The starting design was a 121-residue nanobody set against a DEAD/DEAH box helicase from Actinomycetes, possibly just one domain of that protein. All the structures and effects on binding that follow came from computation, with no experiment behind them.

The target sequence: MVLAAADPANAYGAALPWPEPPEGAGHKPGRKAGSLVVLVDGDLTLYMERGGKTLLAWPTDPEDPSLRAAAEALANAARAGALGTVTVERTNGVSALTSPLGRALESAGFNATPRGLRLRA

The starting nanobody, numbered sequentially along its chain: EVQLVESGGGLVQPGGSLRLSCAASGSISRFIFIAWYRQAPGKGRELVAGISYYGGTYYADSVKGRFTISRDNAKNTLYLQMNSLRPEDTAVYYCAFQDQGPGGSETVTYWGQGTLVTVSS

Predicted structure:
């Protein structure tokens, strides 16, 4: 489920604390305008900064089914026109191209570019 | 830290084919993105095709269906098969290997010296 970070349906940063950011990420989640969350079975899986370039991903195992589910949800939202063109450049402070989330995004239909992983609406 | 040498350029008639090779001085499997770029006279350098760390391929719209990128990790070589060549494909073609910089905060790109492709009747 992809929600605005400030959406009332998102409990994180309101009724629930934000989980600690993944190590090395260099930024924190917040209920900011233009930011998104991806919830898998109610668990915060991804946080996307405004613009879609910088993500936090709490699962770090490339085989974690929640990464695949979150990547597919994000791709579906982008294809439906809900996000416009998305280019994911960094995940947890490193290039998306080598990240566990990046692998899942490629499998969900994002195209690799030298800047990152891109899906057009 | 890696040296790249392109070959296979030349003069070809419209509709013809060429195969470019890029020989690397070391392993190519560690790079986050390996690609062919081209620069036509009076234009900027543009991405033509690339292979991501996880093996996904990218093609510019202008070359889709005509060009095929491939790699041979055992030979440390990147290839570009160019079919149905057009005069507008005339350019110097460069291979480029993108690596993750120290600490993961920036990327470094290594470039070959280029090989000229001329498509002319």
């Amino acid at each position: 489920m992809v929600l605005a970070a400030a959406d009332p349906a998102n409990a994180y940063g309101a009724a629930l604390p934000w989980p600690e950011p993944p190590e090395g990420a260099g930024h924190k989640p917040g209920r900011k305008a233009g930011s998104l969350v991806v919830l898998v079975d109610g668990d915060l899986t991804l946080y996307m900064e405004r613009g879609g370039k910088t993500l936090l991903a709490w699962p770090t195992d490339p085989e974690d089914p929640s990464l695949r589910a979150a990547a597919e949800a994000l791709a579906n939202a982008a294809r439906a026109g809900a996000l416009g063109t998305v280019t994911v450049e960094r995940t947890n402070g490193v290039s998306a191209l080598t990240s566990p989330l990046g692998r899942a995004l490629e499998s969900a239909g994002f195209n690799a570019t030298p800047r990152g992983l891109r899906l057009r609406a | 830290e890696v040296q790249l040498v392109e070959s296979g350029g030349g003069l070809v008639q419209p509709g013809g084919s060429l195969r470019l090779s890029c020989a690397a001085s070391g392993s190519i499997s560690r790079f986050i993105f390996i690609a062919w770029y081209r620069q036509a006279p009076g234009k900027g350098r543009e991405l033509v095709a690339g292979i991501s760390y996880y093996g996904g391929t990218y093609y510019a719209d202008s070359v889709k269906g005509r060009f095929t990128i491939s790699r041979d990790n055992a030979k440390n070589t990147l290839y570009l098969q160019m079919n149905s060549l057009r005069p507008e494909d005339t350019a110097v073609y460069y291979c480029a290997f993108q690596d993750q910089g120290p600490g993961g905060s920036e990327t470094v790109t290594y470039w070959g010296q280029g090989t000229l492709v001329t498509v002319s009747s």

In CDR1, the nanobody's I32 lay against target loop residues L97 and T98, while F33 covered target A112, T113 and P114. In CDR2, S52 hydrogen-bonded to E106 on a target helix, Y53 and Y54 gathered around target T98, and Y58 rested on target T113. CDR3's Q98 and framework L47 met target P114, and the backbone of CDR3's G104 and S105 bonded to target R90. Each round changed the best nanobody so far, the parent.

Round 1 tried S52I and Y58R in CDR2, and the pair was expected to reduce affinity sharply. No reliable pose emerged. Isoleucine cannot reproduce serine's hydrogen bond to target E106, and arginine replaced the ring on target T113 with a flexible, charged chain. Either could have mattered.

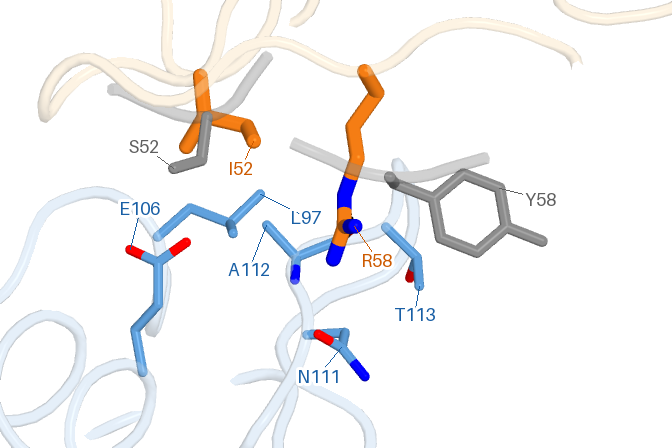
S52I and Y58R near target E106 and T113, with old side chains in gray, new ones in orange and target residues in blue. Only one of the repeated predictions is pictured each time, with dashes for its possible hydrogen bonds; the text counts only contacts that most of the models share.

Round 2 combined I32L, F33Y, Y54I and Q98R, and came out far behind in the prediction, without a dependable pose. The parent's Y54 had touched target T98 and R103 and hydrogen-bonded to the T98 backbone. Isoleucine offers neither its ring nor its hydroxyl, though the other changes may have contributed.

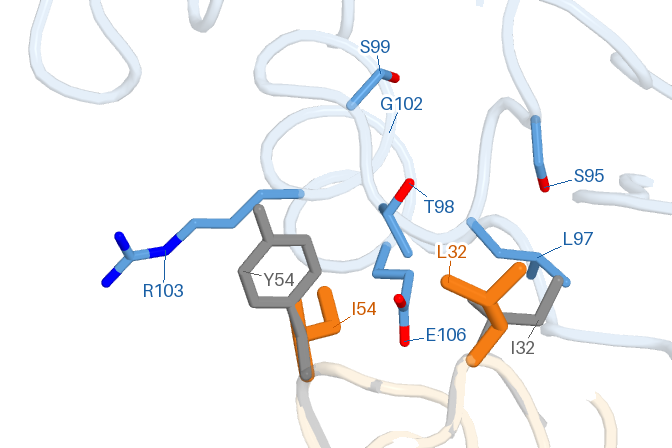
Y54I and I32L, overlaid on the parent's pose, near target L97, T98 and R103.

With Y53F, Y54L, G56S and Q100L, round 3 was also expected to lose much affinity. The model could not settle on a placement. Position 54 again lost its ring, while G56, which had grazed target E106, gave up glycine's backbone freedom.

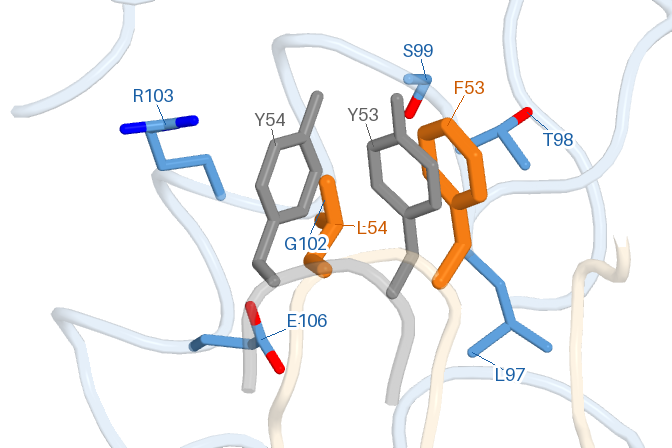
Y54L and Y53F beside target T98, R103 and E106.

Round 4 brought Y53Q, G56N, Q98I and S105Y, and the prediction put it far behind. Its pose was uncertain. Plausible costs included losing the ring on target T98 and placing isoleucine where glutamine had hydrogen-bonded to the backbone of target P114.

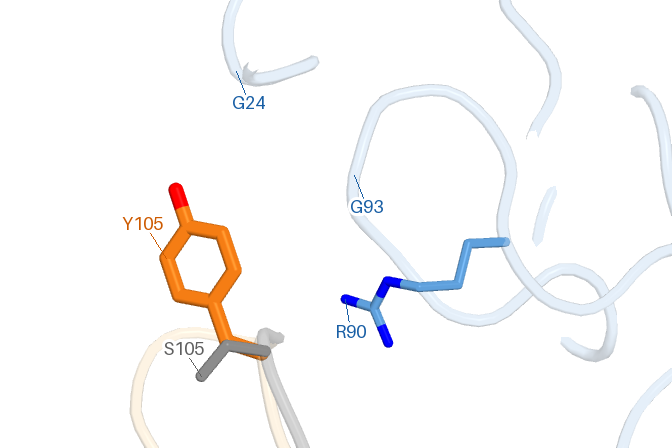
S105Y, overlaid on the parent's pose, near target R90 and G93.

In round 5, I32T, Y54N, G56D and Y58K were expected to reduce affinity greatly. No trustworthy complex formed. Aromatic side chains that had lain on the target became polar ones, and aspartate brought a negative charge near target E106, a possible repulsion.

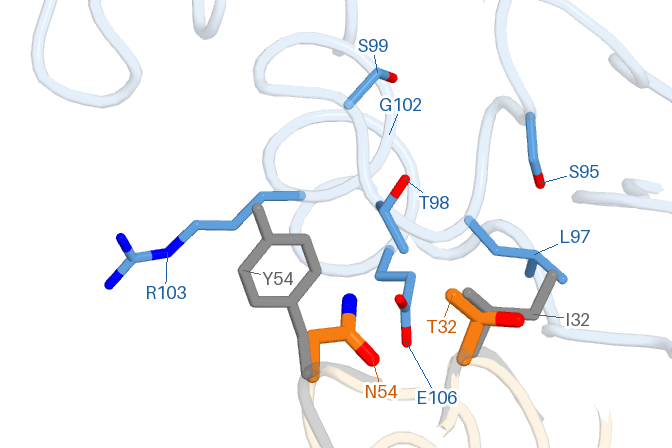
Y54N and I32T, overlaid on the parent's pose, near target L97, T98 and E106.

Round 6, I32Y with S105Q, fell far behind in the prediction. The binding position was unresolved. Since S105 had bonded to target R90 through its backbone, which glutamine retains, crowding by tyrosine against target L97 and T98 was a tempting but unproven explanation.

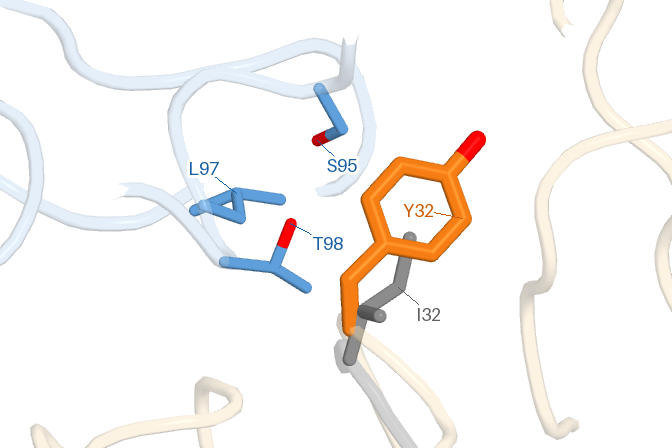
I32Y beside target S95, L97 and T98.

G56K and Q98L, in round 7, left expected affinity about level. Lysine only brushed target E106, despite their opposite charges. Leucine still lay against target P114 but lost glutamine's hydrogen bond, and L47 lost its contact there too. New bonds from the nanobody's Y54 to the target's S99 backbone, and from Y58 to target E106, may have compensated. The starting design remained the parent.

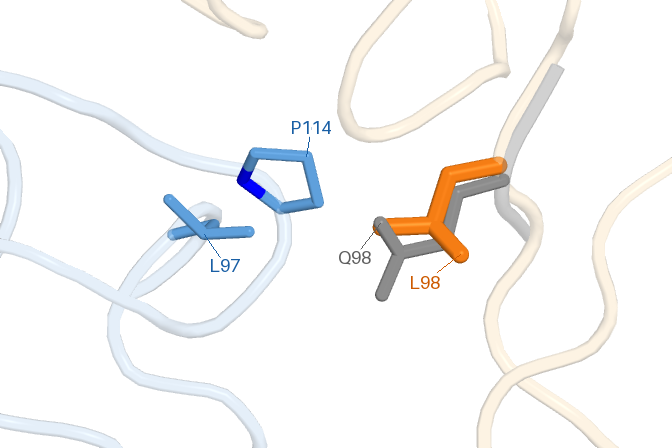
Q98L near target L97 and P114.

Round 8 paired I32S with Y54F and came out ahead in the prediction. The smaller serine kept contact with target L97 but let go of T98. Phenylalanine gave up the hydrogen bond to the T98 backbone, yet its ring now lay against target G102 and E106 as well as T98 and R103. Elsewhere, the nanobody's Q100 settled on target S95, while S105 lost its bond to target R90.

A helix glycine leaves an exposed patch that a flat ring can cover, so broader packing may have outweighed the lost bonds. Neither change was tested alone, and both were carried into the new parent.

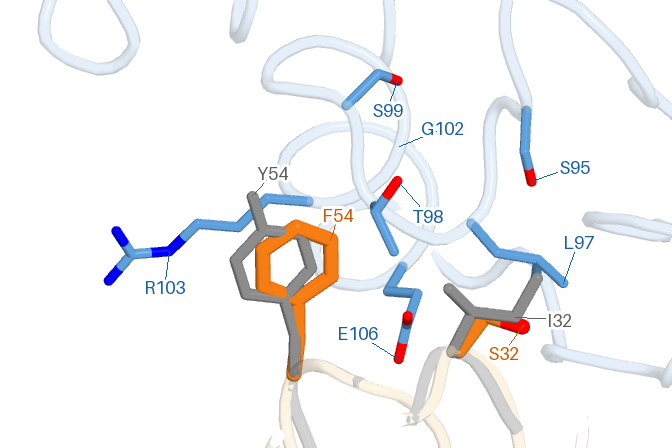
Y54F and I32S against target L97, T98, G102, R103 and E106.

Round 9 added F33Y, Y53F, Q100L and G101L, which together were expected to enhance affinity. Tyrosine 33 preserved the packing on target A112, T113 and P114 and gained a hydrogen bond to the A112 backbone, the kind of partner a hydroxyl can use along a strand. Phenylalanine 53 stayed on target T98 without needing a hydroxyl. Leucine 100 extended its contact from target S95 to T98, whereas L101 found no lasting partner. The backbone bond from S105 to target R90 returned.

All four changes passed into the new parent. F33Y, Y53F and Q100L had appeared in earlier losing combinations, a reminder that a group's result says little about each member.

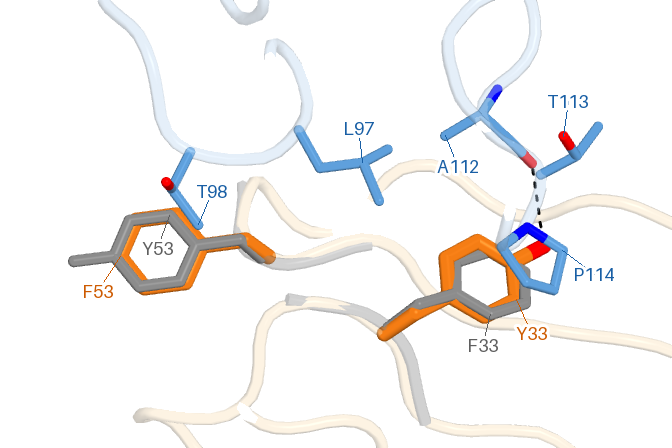
F33Y and Y53F beside target T98, A112, T113 and P114.

Round 10 made Y33L and F54Q, and a steep reduction in affinity was expected. No convincing pose remained. The changes removed both the ring bonded to the target strand and the ring spread across the target helix, suggesting that at least one was important.

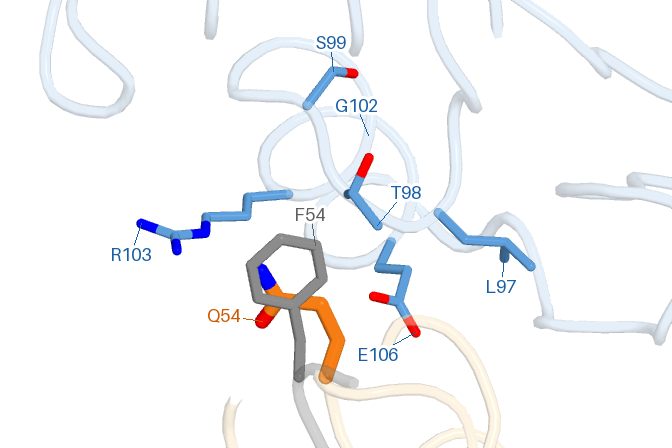
F54Q near target T98, G102, R103 and E106.

The prediction placed round 11, with S32Y, Y33E, F53D and G104Q, far behind the parent. It gave no firm placement. Acids replaced rings that had packed on target P114 and T98, and burying such charges is costly. Glutamine might also have strained the CDR3 loop where G104 had bonded, backbone to backbone, with target S95.

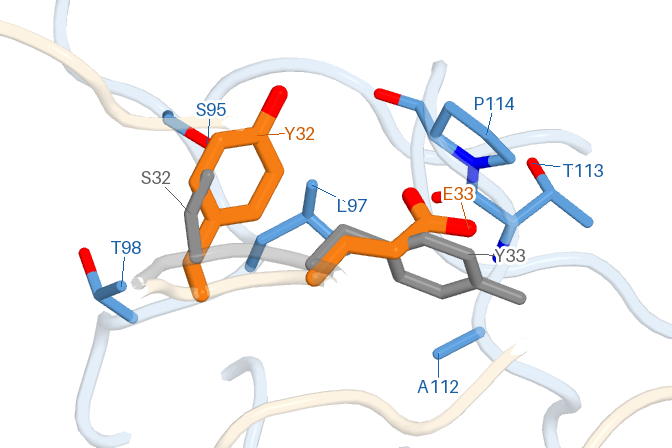
Y33E and S32Y, overlaid on the parent's pose, near target L97, A112 and P114.

Y33L and S52H made up round 12, which was expected to reduce affinity heavily. The pose was again unreliable. Leucine could not supply tyrosine's bond to target A112, and histidine, though able to hydrogen-bond, may have been too large for serine's place beside target E106.

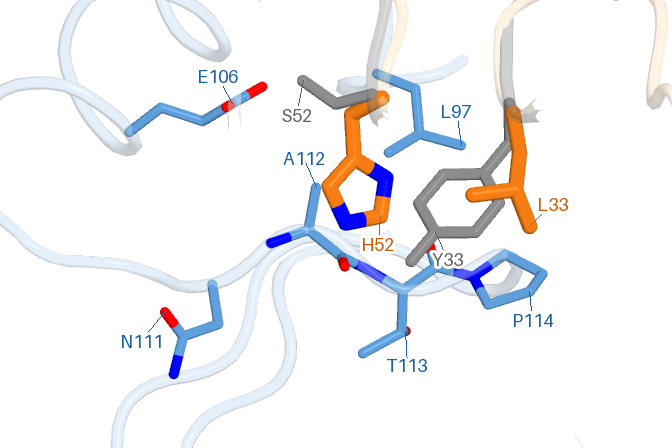
S52H and Y33L, overlaid on the parent's pose, near target E106, A112 and P114.

Round 13 introduced S32G, G56R, G103A and S105D, and came out far behind in the prediction. Here a pose survived. Arginine packed against target E106, but the nanobody's F54 lost that contact. Glycine 32 only skimmed target L97 and T98, and alanine 103 made only light contacts around target V94. Aspartate 105 merely grazed target R90, with the backbone bond gone, and G104 lost its bond to target S95. Complementary charges apparently could not make up for a looser fit.

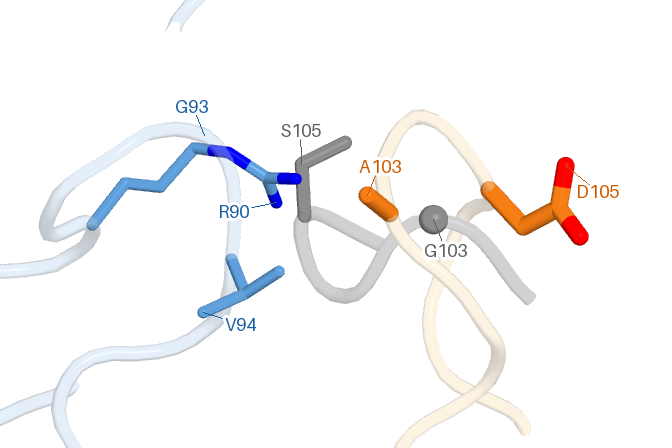
S105D and G103A near target R90, G93 and V94, with the parent overlaid on the new pose.

For round 14, with Y33E, F54Y, G56L and S105R, the expected loss of affinity was large. The model found no secure arrangement. Tyrosine 54 had been compatible with the starting pose, so suspicion fell more on glutamate replacing the ring at target P114, leucine crowding target E106, or arginine approaching the like-charged target R90.

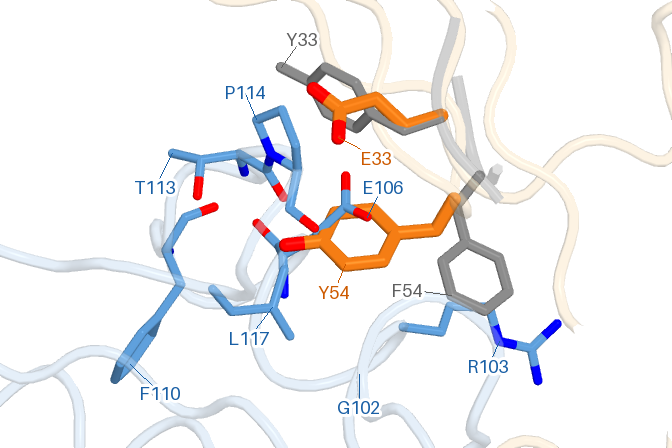
F54Y and Y33E, overlaid on the parent's pose, near target R103, E106 and P114.

Round 15 tested Y33Q, F54L, Y58W and S105G, and trailed far behind in the prediction. No pose could be trusted. Y58 had only lightly touched target N111, A112 and R118, so losing the closely packed rings at 33 and 54 seemed the likelier cause.

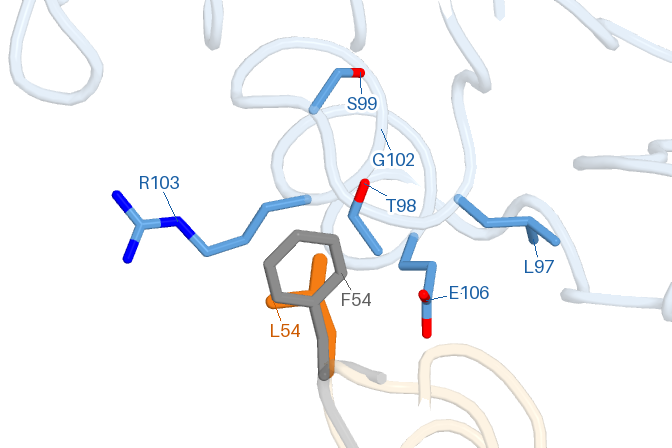
F54L, overlaid on the parent's pose, near target T98, G102 and E106.

Y33V and S105W, in round 16, were expected to reduce affinity substantially. The placement was doubtful. Valine is short and has no hydroxyl for the backbone of target A112, while tryptophan added considerable bulk beside target R90.

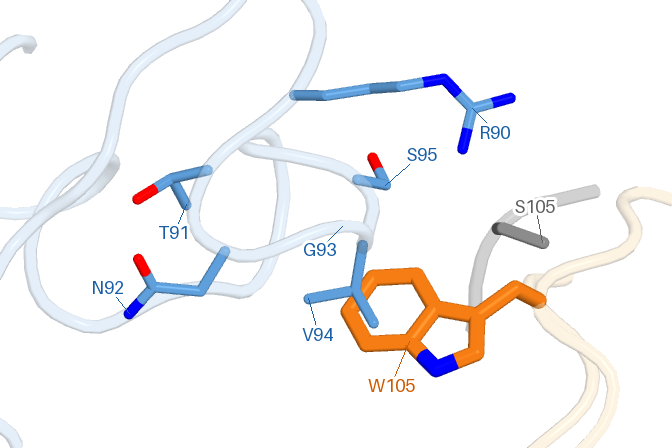
S105W, overlaid on the parent's pose, near target R90, G93 and V94.

Round 17 used Y33P and F54I, and came out far behind in the prediction. The nanobody shifted. Proline met target L97 instead of A112, T113 and P114, and isoleucine retained only target E106. The nanobody's F53 moved from target T98 to R103, Q98 lost its bond to target P114, and L100 left target S95. New contacts from S32 and Y58 to target L97 did not compensate, suggesting that the rings had helped hold the nanobody in register.

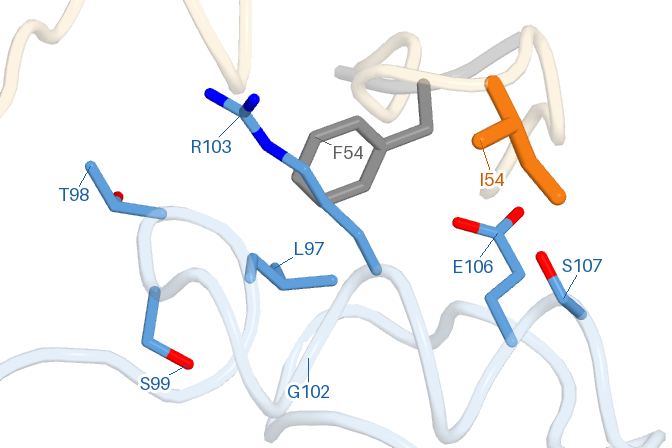
F54I near target T98, R103 and E106.

The best design overall was therefore the one from round 9, carrying I32S, F33Y, Y53F, Y54F, Q100L and G101L. It came out far ahead of the start in the prediction, with moderate confidence in its interface.

Its sequence: EVQLVESGGGLVQPGGSLRLSCAASGSISRFSYIAWYRQAPGKGRELVAGISFFGGTYYADSVKGRFTISRDNAKNTLYLQMNSLRPEDTAVYYCAFQDLLPGGSETVTYWGQGTLVTVSS

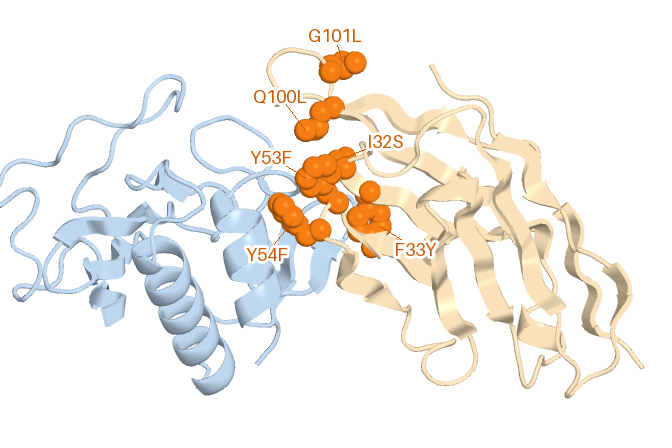
The whole final complex, with the target in pale blue, the nanobody in pale orange and side chains that differ from the start as orange spheres.

For this target, the predictions favored aromatic rings at nanobody positions 33 and 54: tyrosine along target A112 to P114, bonding to the backbone, and phenylalanine across target T98 and the helix at G102, R103 and E106. Around these, they favored a small serine at 32 against target L97, and nonpolar F53 and L100 on target T98. The best design also kept S52's bond to target E106, Q98 and L47 at target P114, and the backbone bonds from G104 and S105 to target S95 and R90.

The predictions disfavored combinations that removed the ring at 33 or 54, put bulk at 32 or 52, or made 53 polar, and adding charges opposite target E106 or R90 brought no computed gain. Because changes always came in groups, these preferences remain inferences, but they point toward close aromatic packing supported by hydrogen bonds, many of them involving the backbone.